Designing a minibinder for a strand of 6-carboxy-5,6,7,8-tetrahydropterin synthase

A tryptophan sits near the end of the last strand of our target, 6-carboxy-5,6,7,8-tetrahydropterin synthase, its broad ring flanked in sequence by glutamate and arginine. An 83-residue minibinder lays its third strand alongside this stretch through backbone hydrogen bonds, while its first helix and second strand supply further side chains.

Target sequence: MSDSRYKVRVSKDYLVFCSGHFITYLGDQCERIHGHNYRVAVEVEDDLDQNHYVFDFIALKDLTHAITDELDHRMLLPTESTQILLEDDGPNWRVRYQDRYWSFPRNECALLPIANTTAELLANYIAGRLREALTSRGLALPRVMRVEVEESFGQSAEVEWRK

Starting binder: MIEIYEDDFSEEALEEVLKEVEEYAKKRGYNAEEVKRKAREAFERGKLRFAIFQVEGYRFALKLDFNPNGEVYLVIMVLKRKR

Computed backbone of the complex, before any changes:
Amino acid sequence: MSDSRYKVRVSKDYLVFCSGHFITYLGDQCERIHGHNYRVAVEVEDDLDQNHYVFDFIALKDLTHAITDELDHRMLLPTESTQILLEDDGPNWRVRYQDRYWSFPRNECALLPIANTTAELLANYIAGRLREALTSRGLALPRVMRVEVEESFGQSAEVEWRK
Amino acid sequence: MIEIYEDDFSEEALEEVLKEVEEYAKKRGYNAEEVKRKAREAFERGKLRFAIFQVEGYRFALKLDFNPNGEVYLVIMVLKRKR
Repeated sequence: MSDSRYKVRVSKDYLVFCSGHFITYLGDQCERIHGHNYRVAVEVEDDLDQNHYVFDFIALKDLTHAITDELDHRMLLPTESTQILLEDDGPNWRVRYQDRYWSFPRNECALLPIANTTAELLANYIAGRLREALTSRGLALPRVMRVEVEESFGQSAEVEWRK
Repeated sequence: MIEIYEDDFSEEALEEVLKEVEEYAKKRGYNAEEVKRKAREAFERGKLRFAIFQVEGYRFALKLDFNPNGEVYLVIMVLKRKR
């Protein structure tokens, strides 16, 4: 039994994003447009290094905040969907699902490389963005990274990446 | 540490993955025996690096993925519902 590992958790009231979306489900259905005030918590676990450093809490917090800012006050659109079709017309994104149609100003959209804007895929997207940001800064990736996205009271999704 | 090459999925690698999944479930208060059993069945069904299943109303999605530097890691996704 080992208890030599450390856990750093970042959960701040400002790690939120208010976004519109709709998801596809059951193979042939798509929600009506709606939104959530999403809350994000991030946690890392790693071994204590010889200098007794734990993962940089402030960097994790700031990187997470930057990601939530990119999503905040945006219509979330899934670029990897096979059912929601996106067309760039310059100033707008034109969006289709079967016989339904929307047009959103480009600067009010967040295009995400995910298949569906579900809470679990958003959590995984955020985790991936955090790992990319750490890698690009030359920082070691933690043994465990955990992201939780809560889309409404009592409903959340968690992703955990483990080395 | 999970050690799996991209085109290789051995019995030893599967057991290491299932150990990590079981550990996750125990720490989170899920039914770890059932989670491990269903994860094994889902991974074995088609030698897929992706497994989806439910245990007691919680939906699990498991994935083996690779860092840009080639390291393998286990991704565990769970849809939680608070009552």

However plausible they look, all structures and binding outcomes here are computed, not measured. Each trial edits the working design, the best binder so far, and is ranked against it. Edits are always to the binder, and residues numbered above 83 always belong to the target.

Q: What happens with K27E and R28K in the binder's first helix, plus N67L in its second strand?

A: The variant ranks far better and becomes the working design. Binder Lys27 had a salt bridge to the target's Glu45; Glu27 pairs with Arg162 instead, despite lying near the like charge of Glu160. Lys28 keeps the old arginine's bridge to Glu158 and adds one to Glu160, though it stays close to Arg146. Leu67 rests against Arg131, where asparagine made a hydrogen bond.

Elsewhere, binder Tyr24 meets Arg162, Asp65 bridges to Arg131, and Tyr73 reaches Leu141. Better charge pairing and extra nonpolar contact may both help, but no single edit can take the credit.

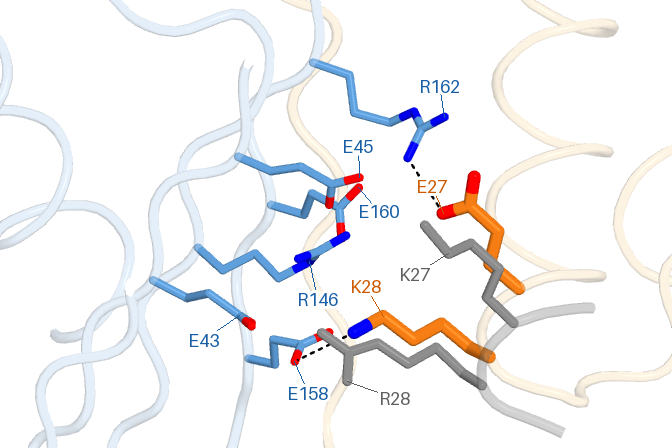
R28K and K27E, with old side chains in gray, new ones in orange, and target residues Glu43, Glu45, Arg146, Glu158, Glu160 and Arg162 in blue. These views use one predicted model apiece and draw its polar contacts as dashes; some don't hold up in repeat predictions, and the text doesn't count them.

Q: How does V72M, in the third strand, fare?

A: It ranks far worse. Valine and methionine alike only graze the target's Arg162 and Lys163, yet binder Tyr24 loses its contact with Arg162, and Glu71 no longer leans on Lys163. The longer side chain may unsettle its neighbors, although its own contacts do not explain the drop.

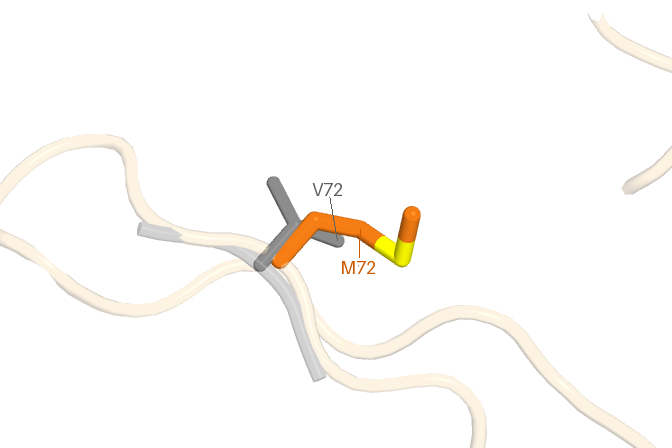
V72M, with no target residue near enough to draw.

Q: What about E20I in the first helix together with V78A in the third strand?

A: This pair ranks worse. Ile20 trades a salt bridge with the target's Arg162 for simple packing. Ala78 loses valine's backbone hydrogen bond to Glu158, and binder Lys82 loses its own to Gly154. Valine favors strands more than alanine does, so looser strand pairing is a reasonable guess, though the edits are not separated.

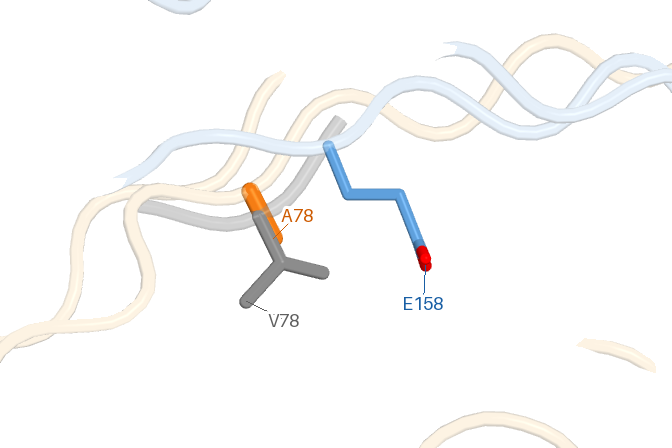
V78A beside the target's Glu158.

Q: What does E20A do by itself?

A: The design ranks better, and the edit is carried forward. Ala20 gives up the salt bridge and hardly reaches the target's Arg162, while binder Ile2 gains contact with Lys163. Alanine suits helices, and with binder Glu27 available to pair with Arg162, the old bridge may be dispensable. Its loss alone therefore seems unlikely to explain the previous trial.

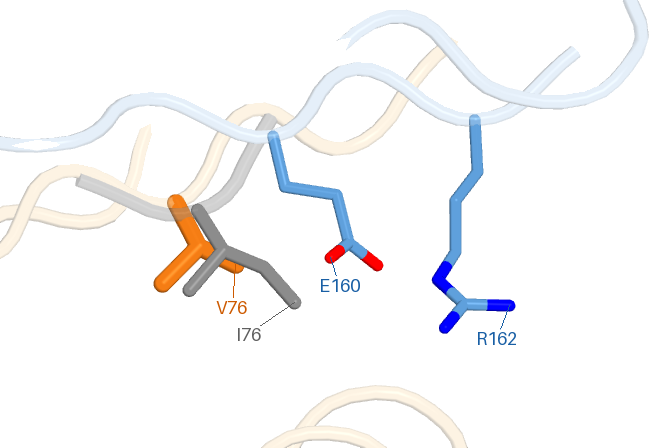
I76V, an edit from a separate trial, beside the target's Glu160 and Arg162.

Q: Stepping back to the working design just before E20A, how do L67K in the second strand and I76V in the third perform?

A: They rank far worse. The binder can no longer be placed reliably on the target, so there are no new contacts to read. Leu67 had rested on the target's Arg131, and Ile76 had made a backbone hydrogen bond with Glu160. Lysine beside arginine could be repulsive, but either edit may contribute. Both are discarded, and the series continues from the design carrying E20A.

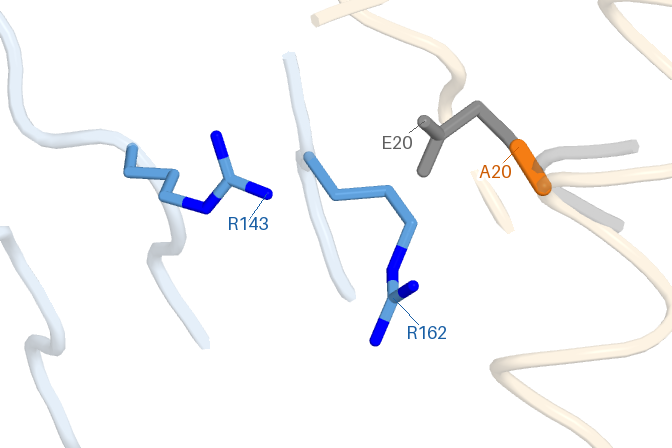
E20A with the target's Arg143 and Arg162.

Q: Where does K80L, in the third strand, land?

A: Far worse is where it ranks. Leu80 preserves the backbone hydrogen bond to the target's Ser156 but cannot replace lysine's salt bridge to Glu158. A greasy side chain seems a poor match for this acidic patch.

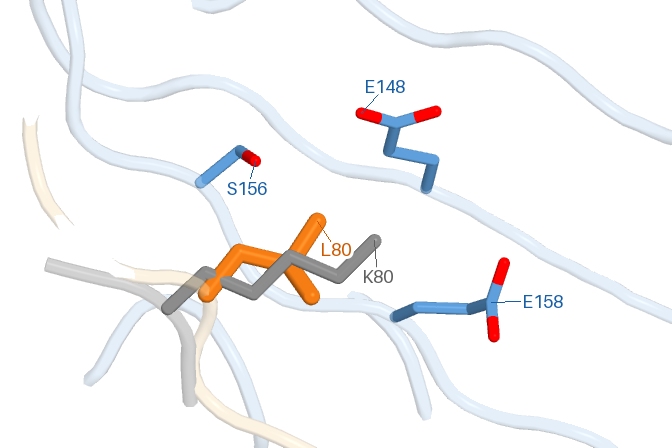
K80L among the target's Glu148, Ser156 and Glu158.

Q: What comes of pairing L74Q and I76V in the third strand?

A: The result ranks far worse, with no dependable model of the complex. Binder Leu74 and Ile76 had made backbone hydrogen bonds to Arg162 and Glu160, and the leucine also lay against Arg162. Those bonds need no particular side chain, so the edits may instead weaken the packing that holds the strand in place.

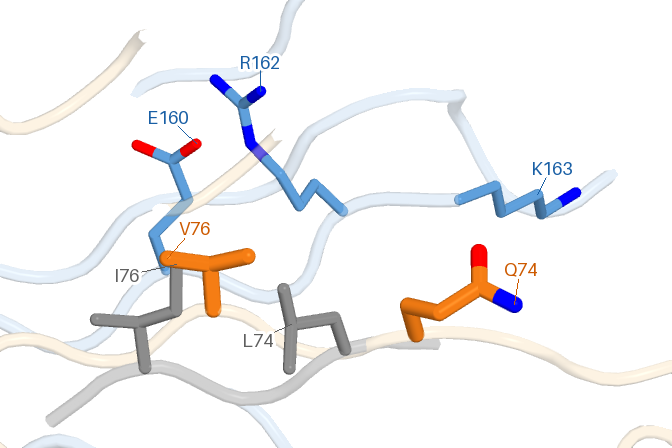
I76V and L74Q laid onto the earlier design's pose, with the target's Glu160, Arg162 and Lys163.

Q: How does the design respond to M77N, midway along that strand?

A: It ranks far worse. Binder Met77 had spanned Asn124 on a target helix and Val159 on the target strand. Asn77 still touches Val159 and now meets Glu120, hydrogen bonding to its backbone, but the Asn124 contact goes and binder Lys82 lets go of Gly154. A short polar group apparently cannot stand in for methionine's nonpolar bulk.

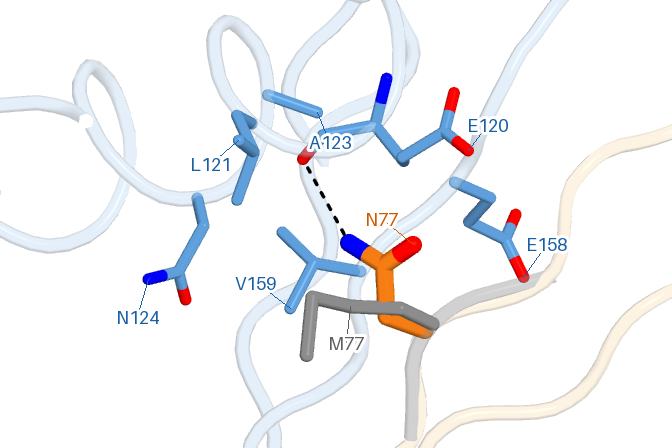
M77N with target residues including Glu120, Asn124 and Val159.

Q: What is the effect of K28A in the first helix with Y30H in the following loop?

A: Together they rank far worse. Ala28 escapes the like charge of the target's Arg146 but forfeits the salt bridge to Glu158, and a new bridge from binder Glu23 to Arg162 does not rescue the design. Neither residue at position 30 holds a lasting target contact. The lost charge pair is a likely cause, though His30 could also disturb the binder's fold.

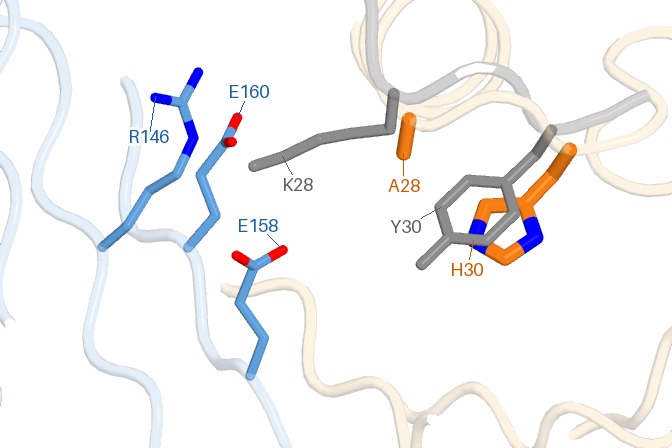
K28A and Y30H with the target's Arg146, Glu158 and Glu160.

Q: And K80Y, which puts an aromatic ring on the third strand?

A: This edit ranks far worse. Tyr80 keeps the backbone bond to the target's Ser156, hydrogen bonds to Glu148 and lies against Ser156 and Ala157. However, the Glu158 salt bridge disappears, as does binder Ile2's contact with Lys163. Taken with K80L, this suggests that lysine's charge is worth more here than added packing.

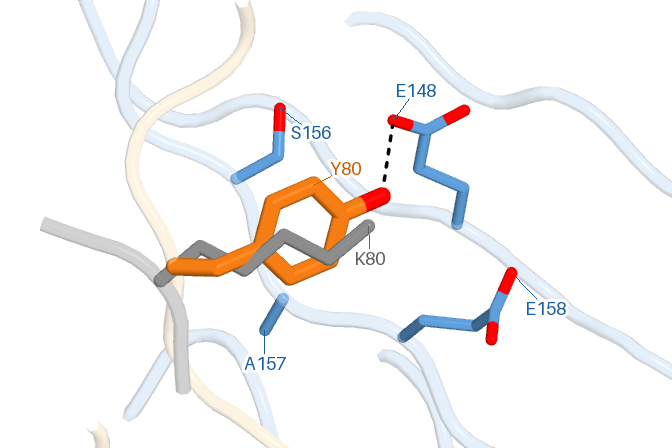
K80Y with the target's Glu148, Ser156, Ala157 and Glu158.

Q: What follows from I2L near the binder's N-terminus and D65E in its second strand?

A: The pair ranks better, and both edits join the working design. Leu2 only brushes the target's Arg162 and Lys163, whereas isoleucine sat against Lys163. Glu65 exchanges aspartate's salt bridge with Arg131 for contact with the site's tryptophan, Trp161. Its extra methylene may help it reach the ring, but the gain cannot be assigned to either edit alone.

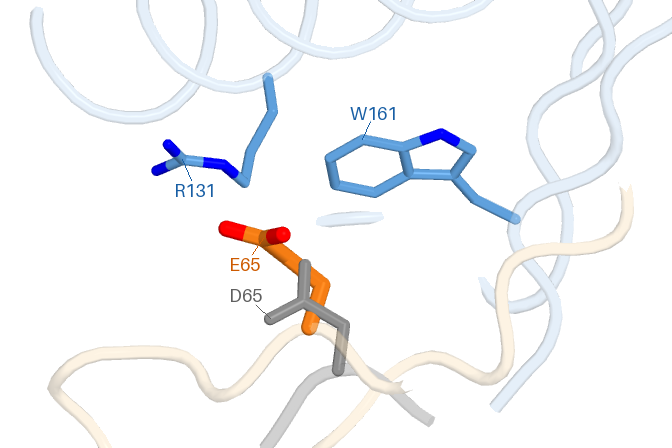
D65E with the target's Arg131 and Trp161.

Q: How about L67K and Y73L, on the second and third strands?

A: That combination ranks far worse and yields no trustworthy placement of the binder. Leu67 had covered the target's Arg131 and Leu141. Tyr73 had touched Leu141, Trp161, Arg162 and Lys163 while hydrogen bonding to the backbone of Pro142. Adding charge and removing a ring probably spoils this shared patch. Both trials containing L67K end this way, though neither isolates it.

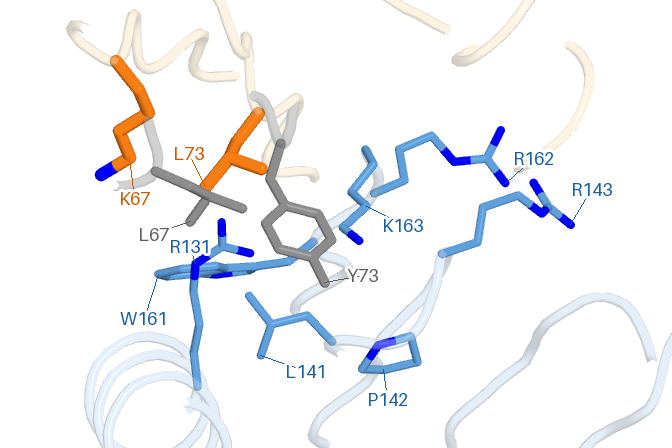
Y73L and L67K with target residues including Arg131, Leu141, Pro142 and Trp161.

Q: What does E71K, a charge reversal early in the third strand, do?

A: It ranks far worse, and the predicted binding arrangement becomes uncertain. Binder Glu71 had formed a salt bridge with the target's Lys163. Setting lysine against lysine presumably turns that attraction into repulsion.

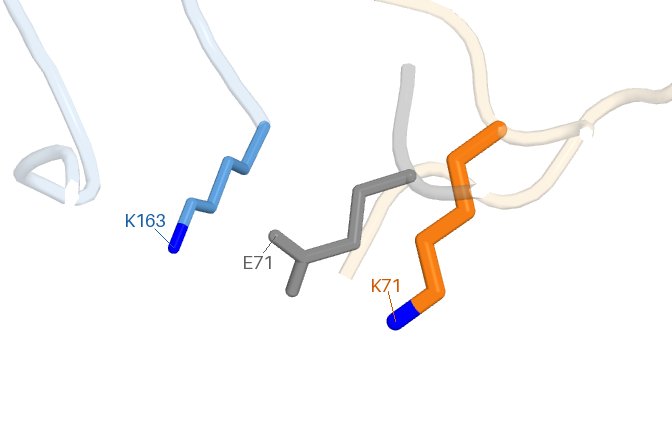
E71K beside the target's Lys163.

Q: How does Y73M, in the same strand, compare?

A: Methionine ranks worse. It maintains contact with the target's Trp161, Arg162 and Lys163, but loses Leu141 and the hydrogen bond to the Pro142 backbone. Tyrosine's ring and hydroxyl appear useful for tying in that neighboring target loop.

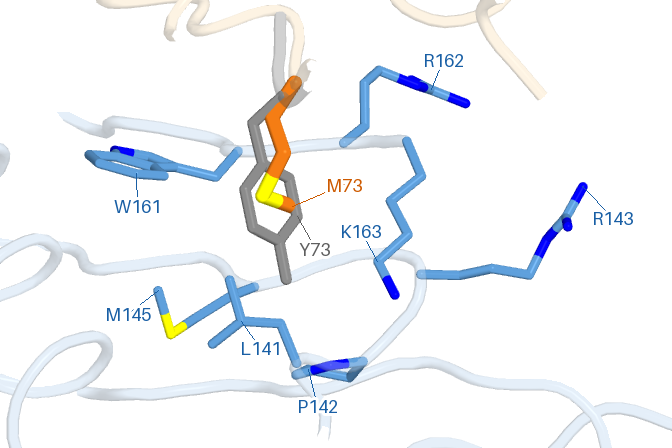
Y73M with target residues including Leu141, Pro142, Trp161, Arg162 and Lys163.

Q: What happens when I76V, M77I and K80R are combined along the third strand?

A: The variant ranks worse. Val76 retains the backbone bond to the target's Glu160, and Ile77 touches Glu120, Asn124 and Val159 just as methionine does. Arg80, however, loses the backbone bond to Ser156, and binder Tyr24 loses its hydrogen bond to Glu158. That points tentatively to position 80, although all the edits could matter. Since this complex still holds together in the model, I76V does not invariably disrupt it.

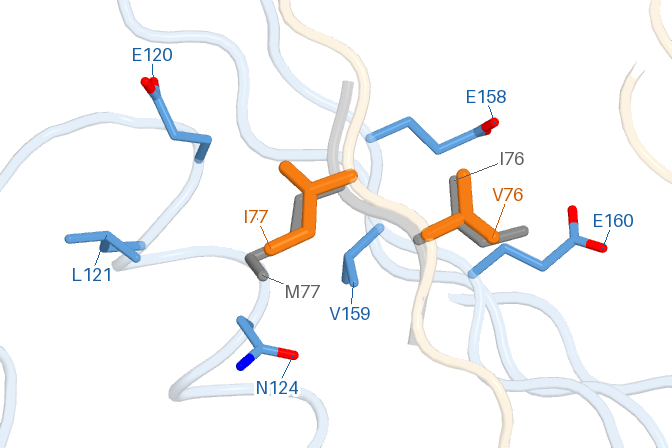
M77I and I76V with target residues including Glu120, Asn124, Val159 and Glu160.

The best design overall carries I2L, E20A, K27E, R28K, D65E and N67L. It ranks far better than the start, and its interface is predicted with confidence.

Final binder: MLEIYEDDFSEEALEEVLKAVEEYAKEKGYNAEEVKRKAREAFERGKLRFAIFQVEGYRFALKLEFLPNGEVYLVIMVLKRKR

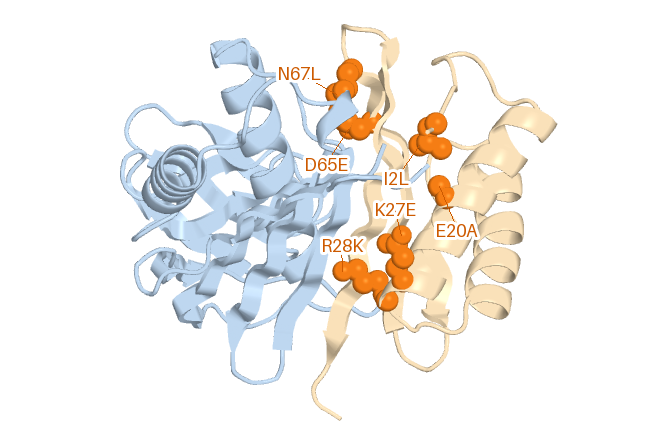
The whole final complex, with the target in pale blue, the binder in pale orange and side chains that differ from the start as orange spheres.

For this target, the predictions favor a well-supported binder strand, with Leu74, Ile76, Val78, Lys80 and the adjoining Lys82 making backbone bonds to the target's Arg162, Glu160, Glu158, Ser156 and Gly154. Around Trp161 and the nearby Arg131 and Leu141, they favor close packing from binder Glu65, Leu67, Tyr73 and Val75, with the tyrosine also bonding to Pro142. Binder position 77 appears to need a sizable nonpolar side chain, such as methionine, between the target's helix and strand.

Matched charges complete the modelled interface: binder Glu27 with Arg162, Lys28 with Glu158 and Glu160, Arg59 with Glu120, and Glu71 with Lys163, supported by Tyr24's hydrogen bond to Glu158. Alanine suffices at position 20. Lysine remains the preferred residue at 80, even though its salt bridge is absent from the final model. The predictions argue against leucine or tyrosine there, lysine at 71, methionine at 72 or 73, and asparagine at 77. Less directly, from combined edits, they discourage lysine at 67, glutamine at 74, and alanine at 28 or 78.